Shaping a minibinder against a xylose isomerase domain protein

The starting design is a helical minibinder of 94 residues, modelled with its fifth helix and the preceding loop lying against the target, a xylose isomerase domain-containing protein from Bacillales.

Target sequence: MSYLSVSTWSLHRLLGPLRWTQWDAETGTHVTLEQEQPEVLSLLELPREAAGRGYAALEVCHFHFPATDPAYLGRLREAFAAAGISFDTLLLDYGDLTSGDERRRAADVEFIRRWIGYASLAGAKQIRVVAGEAQPDDEEALRLSAGTLASLAAYASEHGVRVVTENFKPLTSTADSCLKLRSLAGEQVGFITDFGNFKSPAKYEELAAAIPGSVSVHAKANYDENGFPDEEEYLRCLEQVRAAGYNGAVVLIYDGPGDMWEGLERIRKIVEPYL

Starting binder: EAKIALEYFAEMYKRFANSPDDEFLRDFLRDFFGDVSPEDGLAFLEGLSDDELYDRLKKAYDKLKKYIQKSTRDDNMQEKQEILLLLSKAMERL

Predicted starting complex, target first:
């Protein structure tokens, strides 16, 4: 049975500052760059709010975490438990497993391992790791990334967390590269298919190829300047989900202008018949 | 040094110069580099005087920062933040 989920990206203008991770090549370390946003709702308050609005699960972007100490992560786990809502995925929105800079690659792997630990403490079922920024036809990069993802998946399994990747960023920007990577990485690495991250004229064929076997589907529309989805396109994407016989999370992603809860409501009405 | 930041910035130009997915980032980098091919980006940067380079970096930094502050979309936002850092680092060394 498919169920309704939502990504914290859909609410990013409401959840306080965005704490982006960047590589600083001069120091050989990662730094945090803060983008100001109002905090209308804290991350700890979000599980209750989402449950009250009828969501069964959340996916949480790492840049919404105000802290990563065990006490905070424990409070986050408790907030999900108290609300009766699942913490499905920690979306780790940083990393390049295919960087030509070996120092960066190693540092990014260690960063990802730390966030696997945080995901475990916070009670996330899985963590999304970006496959890489190399071109999708780079066979050596595909093998490198797949091997690293498999190794990270083994590590994460020891902490009760599944590693997943996504059709996100250049390496996995086509269905062909997604399927090649998934085959190389093996079944221990799960996959998320996002409607908006295939952009070629063959988008619907790519979705049809990638959705089977996916553990989560990101239902992101193309939004106009008033925050309305291109409904014909969105329905065609949803038909690929139905045609695949997909059962799992259908994660709403709204990134249009205006009130983000209202934007989410517009697309929920379109998605609900497909749950 | 500024050289490391400029090397990474030139790599961003190679990566996004012909991006079909992000009109802002493509146009932003074209405005910076003009008619210079992506493969020649680093040499172009190294050929500018410190004053010319600083002025270009500053204009680019201000434009990108303004765009980031107004953007609602997630299209390559991680990369835009990285470029912002690289521009800032390069300016500090001049």

Every structure and outcome here comes from comparing computer predictions, not from measurement.

Along helix 5, binder M77 and Q81 rest on target W20, and binder L85 meets target L33. Binder K89 and R93 form salt bridges with an acidic patch, target D24 and E26. From the loop, binder T72 lies against target R13 and G256, and binder D74 against target W9. Helices 1 and 4 add flanking contacts. Each round alters the incumbent, the best design so far.

Q: Binder Y8, in helix 1, rests on target A25 and hydrogen-bonds to target D101. What does Y8Q do?

A: It gives a better predicted binder and is carried forward. The glutamine only grazes A25 and drops the hydrogen bond. Elsewhere, binder I68 settles against target Q35, while packing on target E133 and K169 loosens. These contacts do not readily explain the gain.

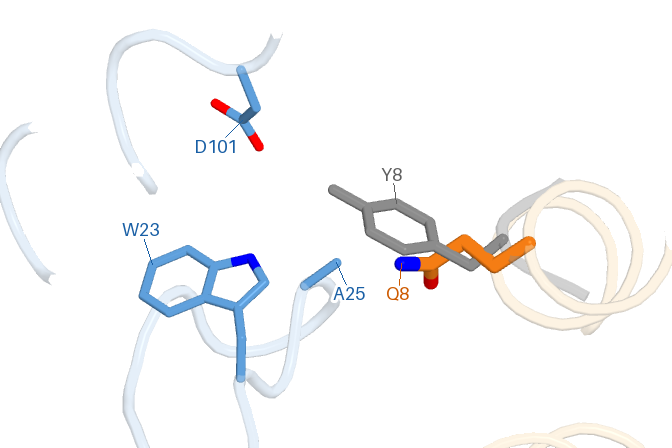
Y8Q beside target W23, A25 and D101, with the old side chain gray, the new one orange and target residues blue. Only one of the repeated predictions is pictured each time, with dashes for its possible hydrogen bonds; some don't hold up in repeat predictions, and the text doesn't count them.

Q: Also in helix 1, binder R15 forms a salt bridge with target E133. How does R15E fare?

A: It is expected to hurt greatly, and R15 stays. The binder can no longer be placed reliably on the target. The likely cause is that reversing the charge turns attraction to E133 into repulsion.

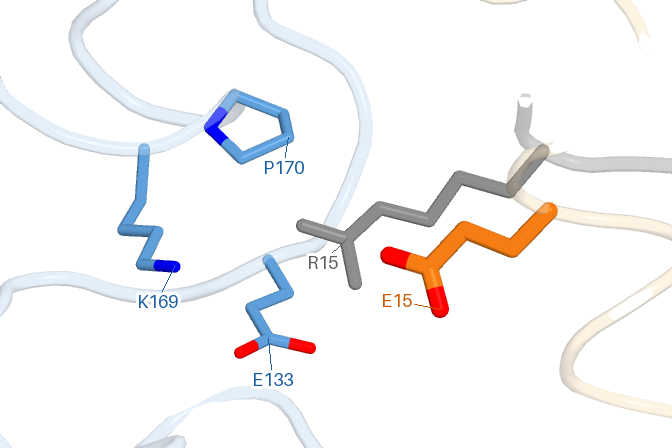
R15E with target E133, K169 and P170.

Q: Binder E79, in helix 5, pairs with target K169 but sits near the like charge of target E133. What follows from E79L?

A: The variant is a far poorer predicted binder and is set aside. No dependable binding arrangement emerges. Leucine removes attraction and repulsion together, so the salt bridge probably gives more than the nearby acid takes away.

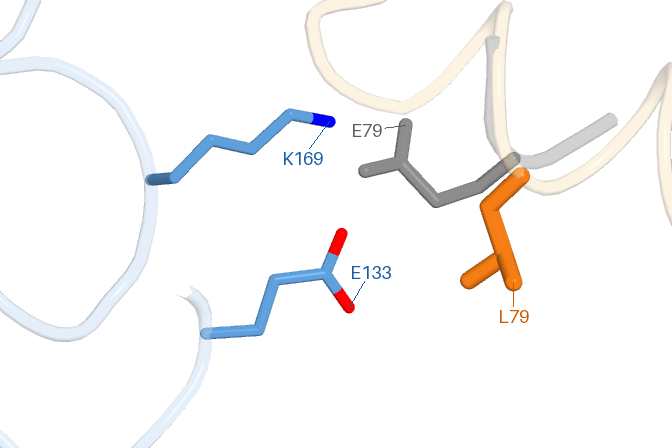
E79L with target E133 and K169.

Q: Binder I68, in helix 4, leans on target Q35 and makes a backbone hydrogen bond to it. What about I68H?

A: This substitution is expected to hurt badly, so the incumbent stands. The binder's position becomes too uncertain to read contacts from. A flat, polar ring may be a poor replacement for isoleucine's compact hydrocarbon.

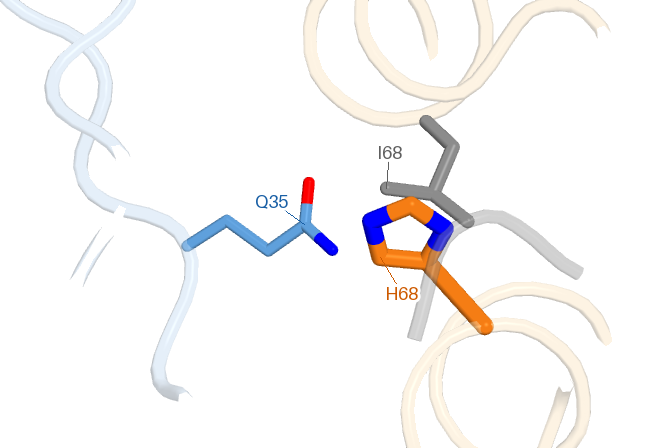
I68H with target Q35.

Q: In the loop, binder D74 touches target W9 and forms a salt bridge with target K220. What comes of adding one methylene through D74E?

A: It is expected to help, and the variant becomes the incumbent. Glutamate keeps those contacts and adds a backbone hydrogen bond to target D255. Binder T72 gains hydrogen bonds to target W9 and G256, and binder L85 now touches target Q22. The extra reach seems to seat the loop better, despite the nearby negative charges of target D194 and D255.

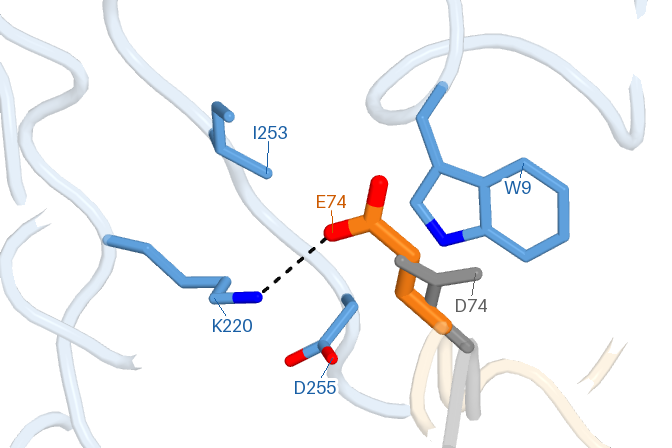
D74E with target W9, K220, I253 and D255.

Q: Binder L85, in helix 5, lies against target Q22 and L33. How does its isomer do in L85I?

A: It makes a much poorer predicted binder, and leucine remains. The prediction offers no trustworthy placement. Isoleucine branches right beside the backbone, which may suit the helix less well and direct its bulk away from the target.

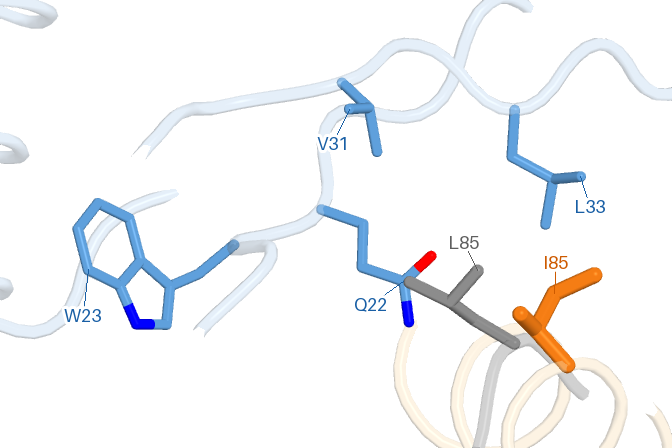
L85I with target Q22, W23, V31 and L33.

Q: Binder R73, in the loop, currently forms a salt bridge with target D255. What is the effect of R73N?

A: It is expected to hurt and is not kept. Asparagine only brushes target W9 and D255. Binder T72 picks up contact with target P257 but loses its recently gained hydrogen bonds, suggesting a less favorable seating of the loop.

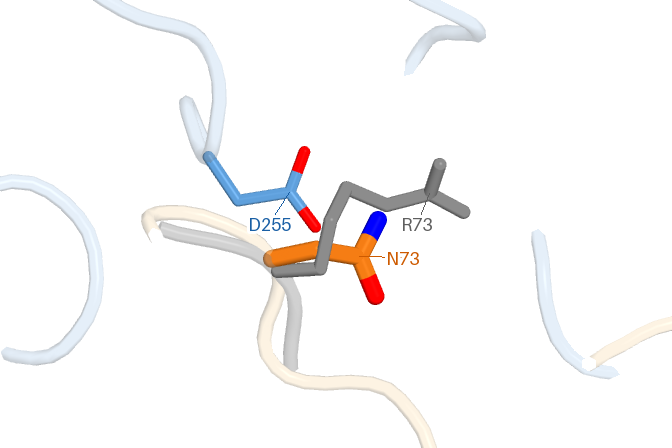
R73N with target D255.

Q: Binder E1, at the start of the chain, touches target E26. Where does E1S lead?

A: Predicted binding is essentially unchanged, and the incumbent stays. Serine hardly reaches E26, and binder T72 loses its hydrogen bond to target G256. The terminal contact appears to count for little.

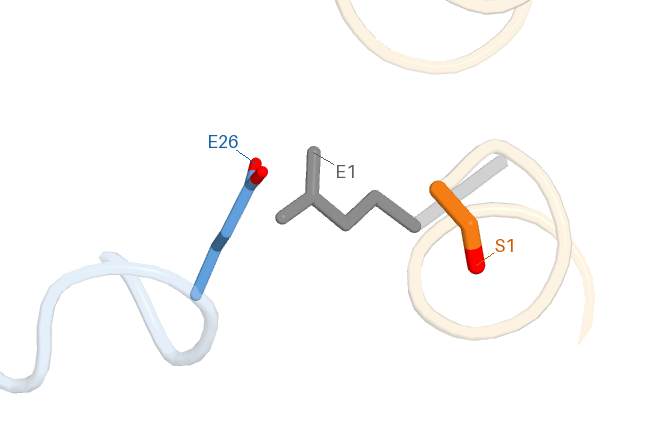
E1S with target E26.

Q: Binder I68 still rests on target Q35, with its backbone hydrogen bond intact. What happens with I68W?

A: The result is a far poorer predicted binder, so isoleucine stays. Tryptophan spreads over target W20, L33, E34 and Q35, and neighboring binder residues add backbone hydrogen bonds to Q35. However, binder T72 loses contacts with target W9 and R13, and binder D21 leaves target K199. The bulky ring may win local contact by shifting the binder out of position elsewhere.

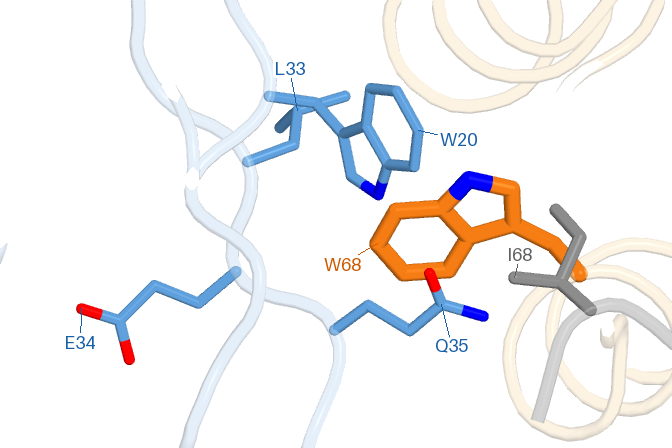
I68W with target W20, L33, E34 and Q35.

Q: Binder E74 touches target W9 and pairs with target K220, close to the target's acidic D194 and D255. How does E74Y compare?

A: It yields a better predicted binder, which takes over as the incumbent. Tyrosine nestles against target W9, F63 and F168, hydrogen-bonds to target D93 and keeps the backbone bond to D255. Binder D21 also gains a salt bridge with target K199. Filling this aromatic pocket while shedding a crowded negative charge plausibly outweighs the lost pairing with K220.

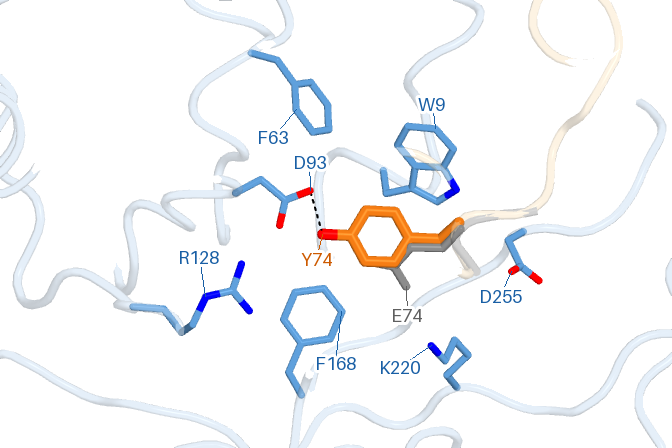
E74Y with target W9, F63, D93, F168, K220 and D255.

Q: Binder Y74 now spans those aromatic rings and reaches target D93. What does Y74V bring?

A: It is expected to hurt severely, and tyrosine is retained. Valine touches only target W9. Binder T72 loses hydrogen bonds, and binder D75 loses a salt bridge with target K220. Though hydrophobic, valine is probably too short to fill the pocket and steady the loop.

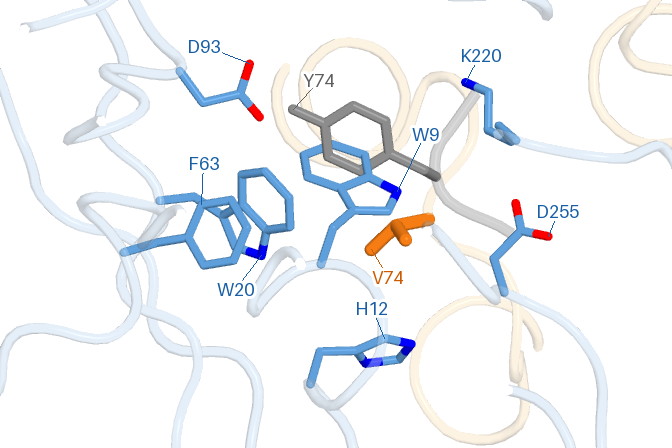
Y74V with target W9, F63, D93, K220 and D255.

Q: In this incumbent, binder R73 hydrogen-bonds to the backbone of target Y223, while binder L85 rests on target Q22 and L33. What do R73S and L85F do together?

A: The pair is expected to help, and both substitutions are carried forward. Serine only skims target W9 and D255, whereas phenylalanine covers target Q22, D24, V31 and L33. Binder I4 gains contact with target A25, although the salt bridge from binder D21 and backbone hydrogen bonds from binder I68 and Q78 disappear. The broad ring is a plausible contributor, but neither substitution is tested alone, so neither can claim the credit.

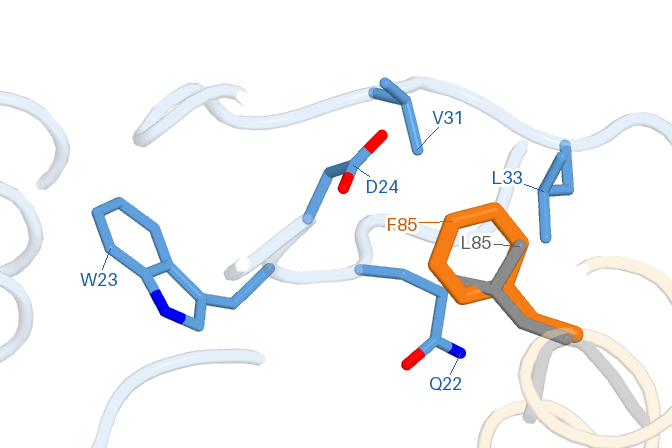
L85F with target Q22, W23, D24, V31 and L33.

Q: Binder Y74 continues to sit against target W9, F63 and F168, hydrogen-bonded to target D93. What about Y74K?

A: The variant is about as good a predicted binder, and the incumbent keeps its tyrosine. Lysine runs along W9 and F63 and forms a salt bridge with D93, though near the positive charge of target R128. Alongside the other variants here, this suggests that length and a polar tip matter more than an aromatic ring as such.

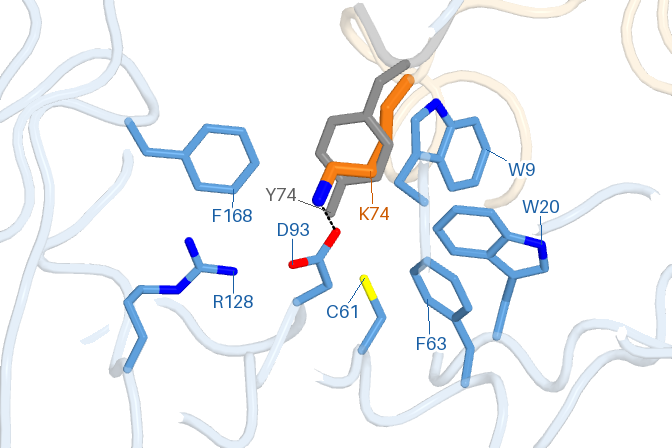
Y74K with target W9, F63, D93, R128 and F168.

Q: Binder I68 now makes only glancing contact with target Q35. How does I68H fare in this setting?

A: It gives a poorer predicted binder and is dropped, though the setback is smaller than before. Histidine hydrogen-bonds to Q35, but binder Q81 loses its own bond to that residue, and binder E79 loses packing against target K169. New contacts from binder M77 and Q81 apparently do not compensate. With the earlier rounds, this hints that rings at position 68 disturb the surrounding fit.

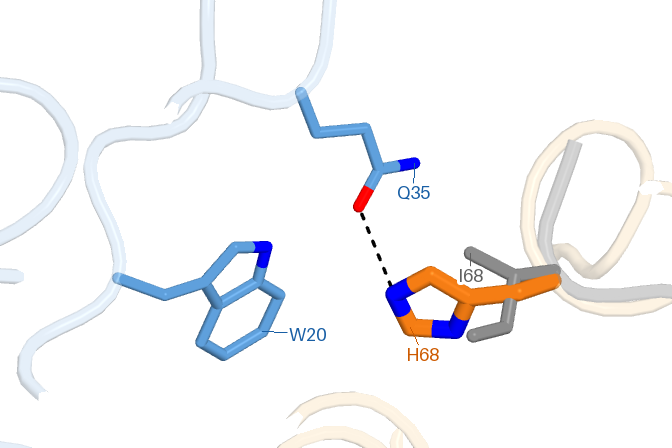
I68H with target W20 and Q35.

The best design of the series carries Y8Q, R73S, D74Y and L85F relative to the start. It is a far better predicted binder than the starting design, and its interface is modelled with confidence.

Final binder: EAKIALEQFAEMYKRFANSPDDEFLRDFLRDFFGDVSPEDGLAFLEGLSDDELYDRLKKAYDKLKKYIQKSTSYDNMQEKQEILFLLSKAMERL

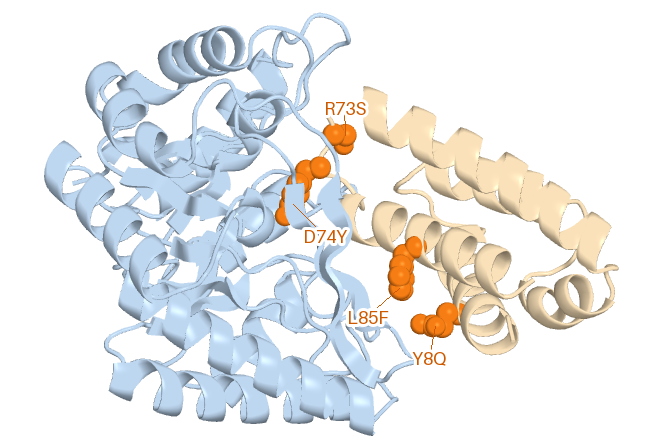
The whole final complex, with the target pale blue, the binder pale orange and side chains that differ from the start as orange spheres.

What this target wants, according to the predictions, is a well-seated loop followed by a closely fitting helix. At binder position 74 they favor a long side chain that lies along target W9 and F63 and offers a polar tip to target D93, as tyrosine and lysine both do. Nearby, binder T72 holds against target R13 and G256. In helix 5, binder M77, Q78 and Q81 gather around target W20, and binder K89 and R93 meet the acidic patch, though none of these is varied. Phenylalanine at binder position 85, covering target V31 and L33, is favored in company with serine at 73.

Around that core, the predictions favor complementary charges, with binder R15 facing target E133 and binder E79 facing target K169. They also prefer glutamine to tyrosine at binder position 8 and compact isoleucine at 68, while position 1 accepts glutamate or serine. The binder changes they disfavor are an acid at 15, leucine at 79, histidine or tryptophan at 68, asparagine at 73, and the beta-branched valine at 74 or isoleucine at 85.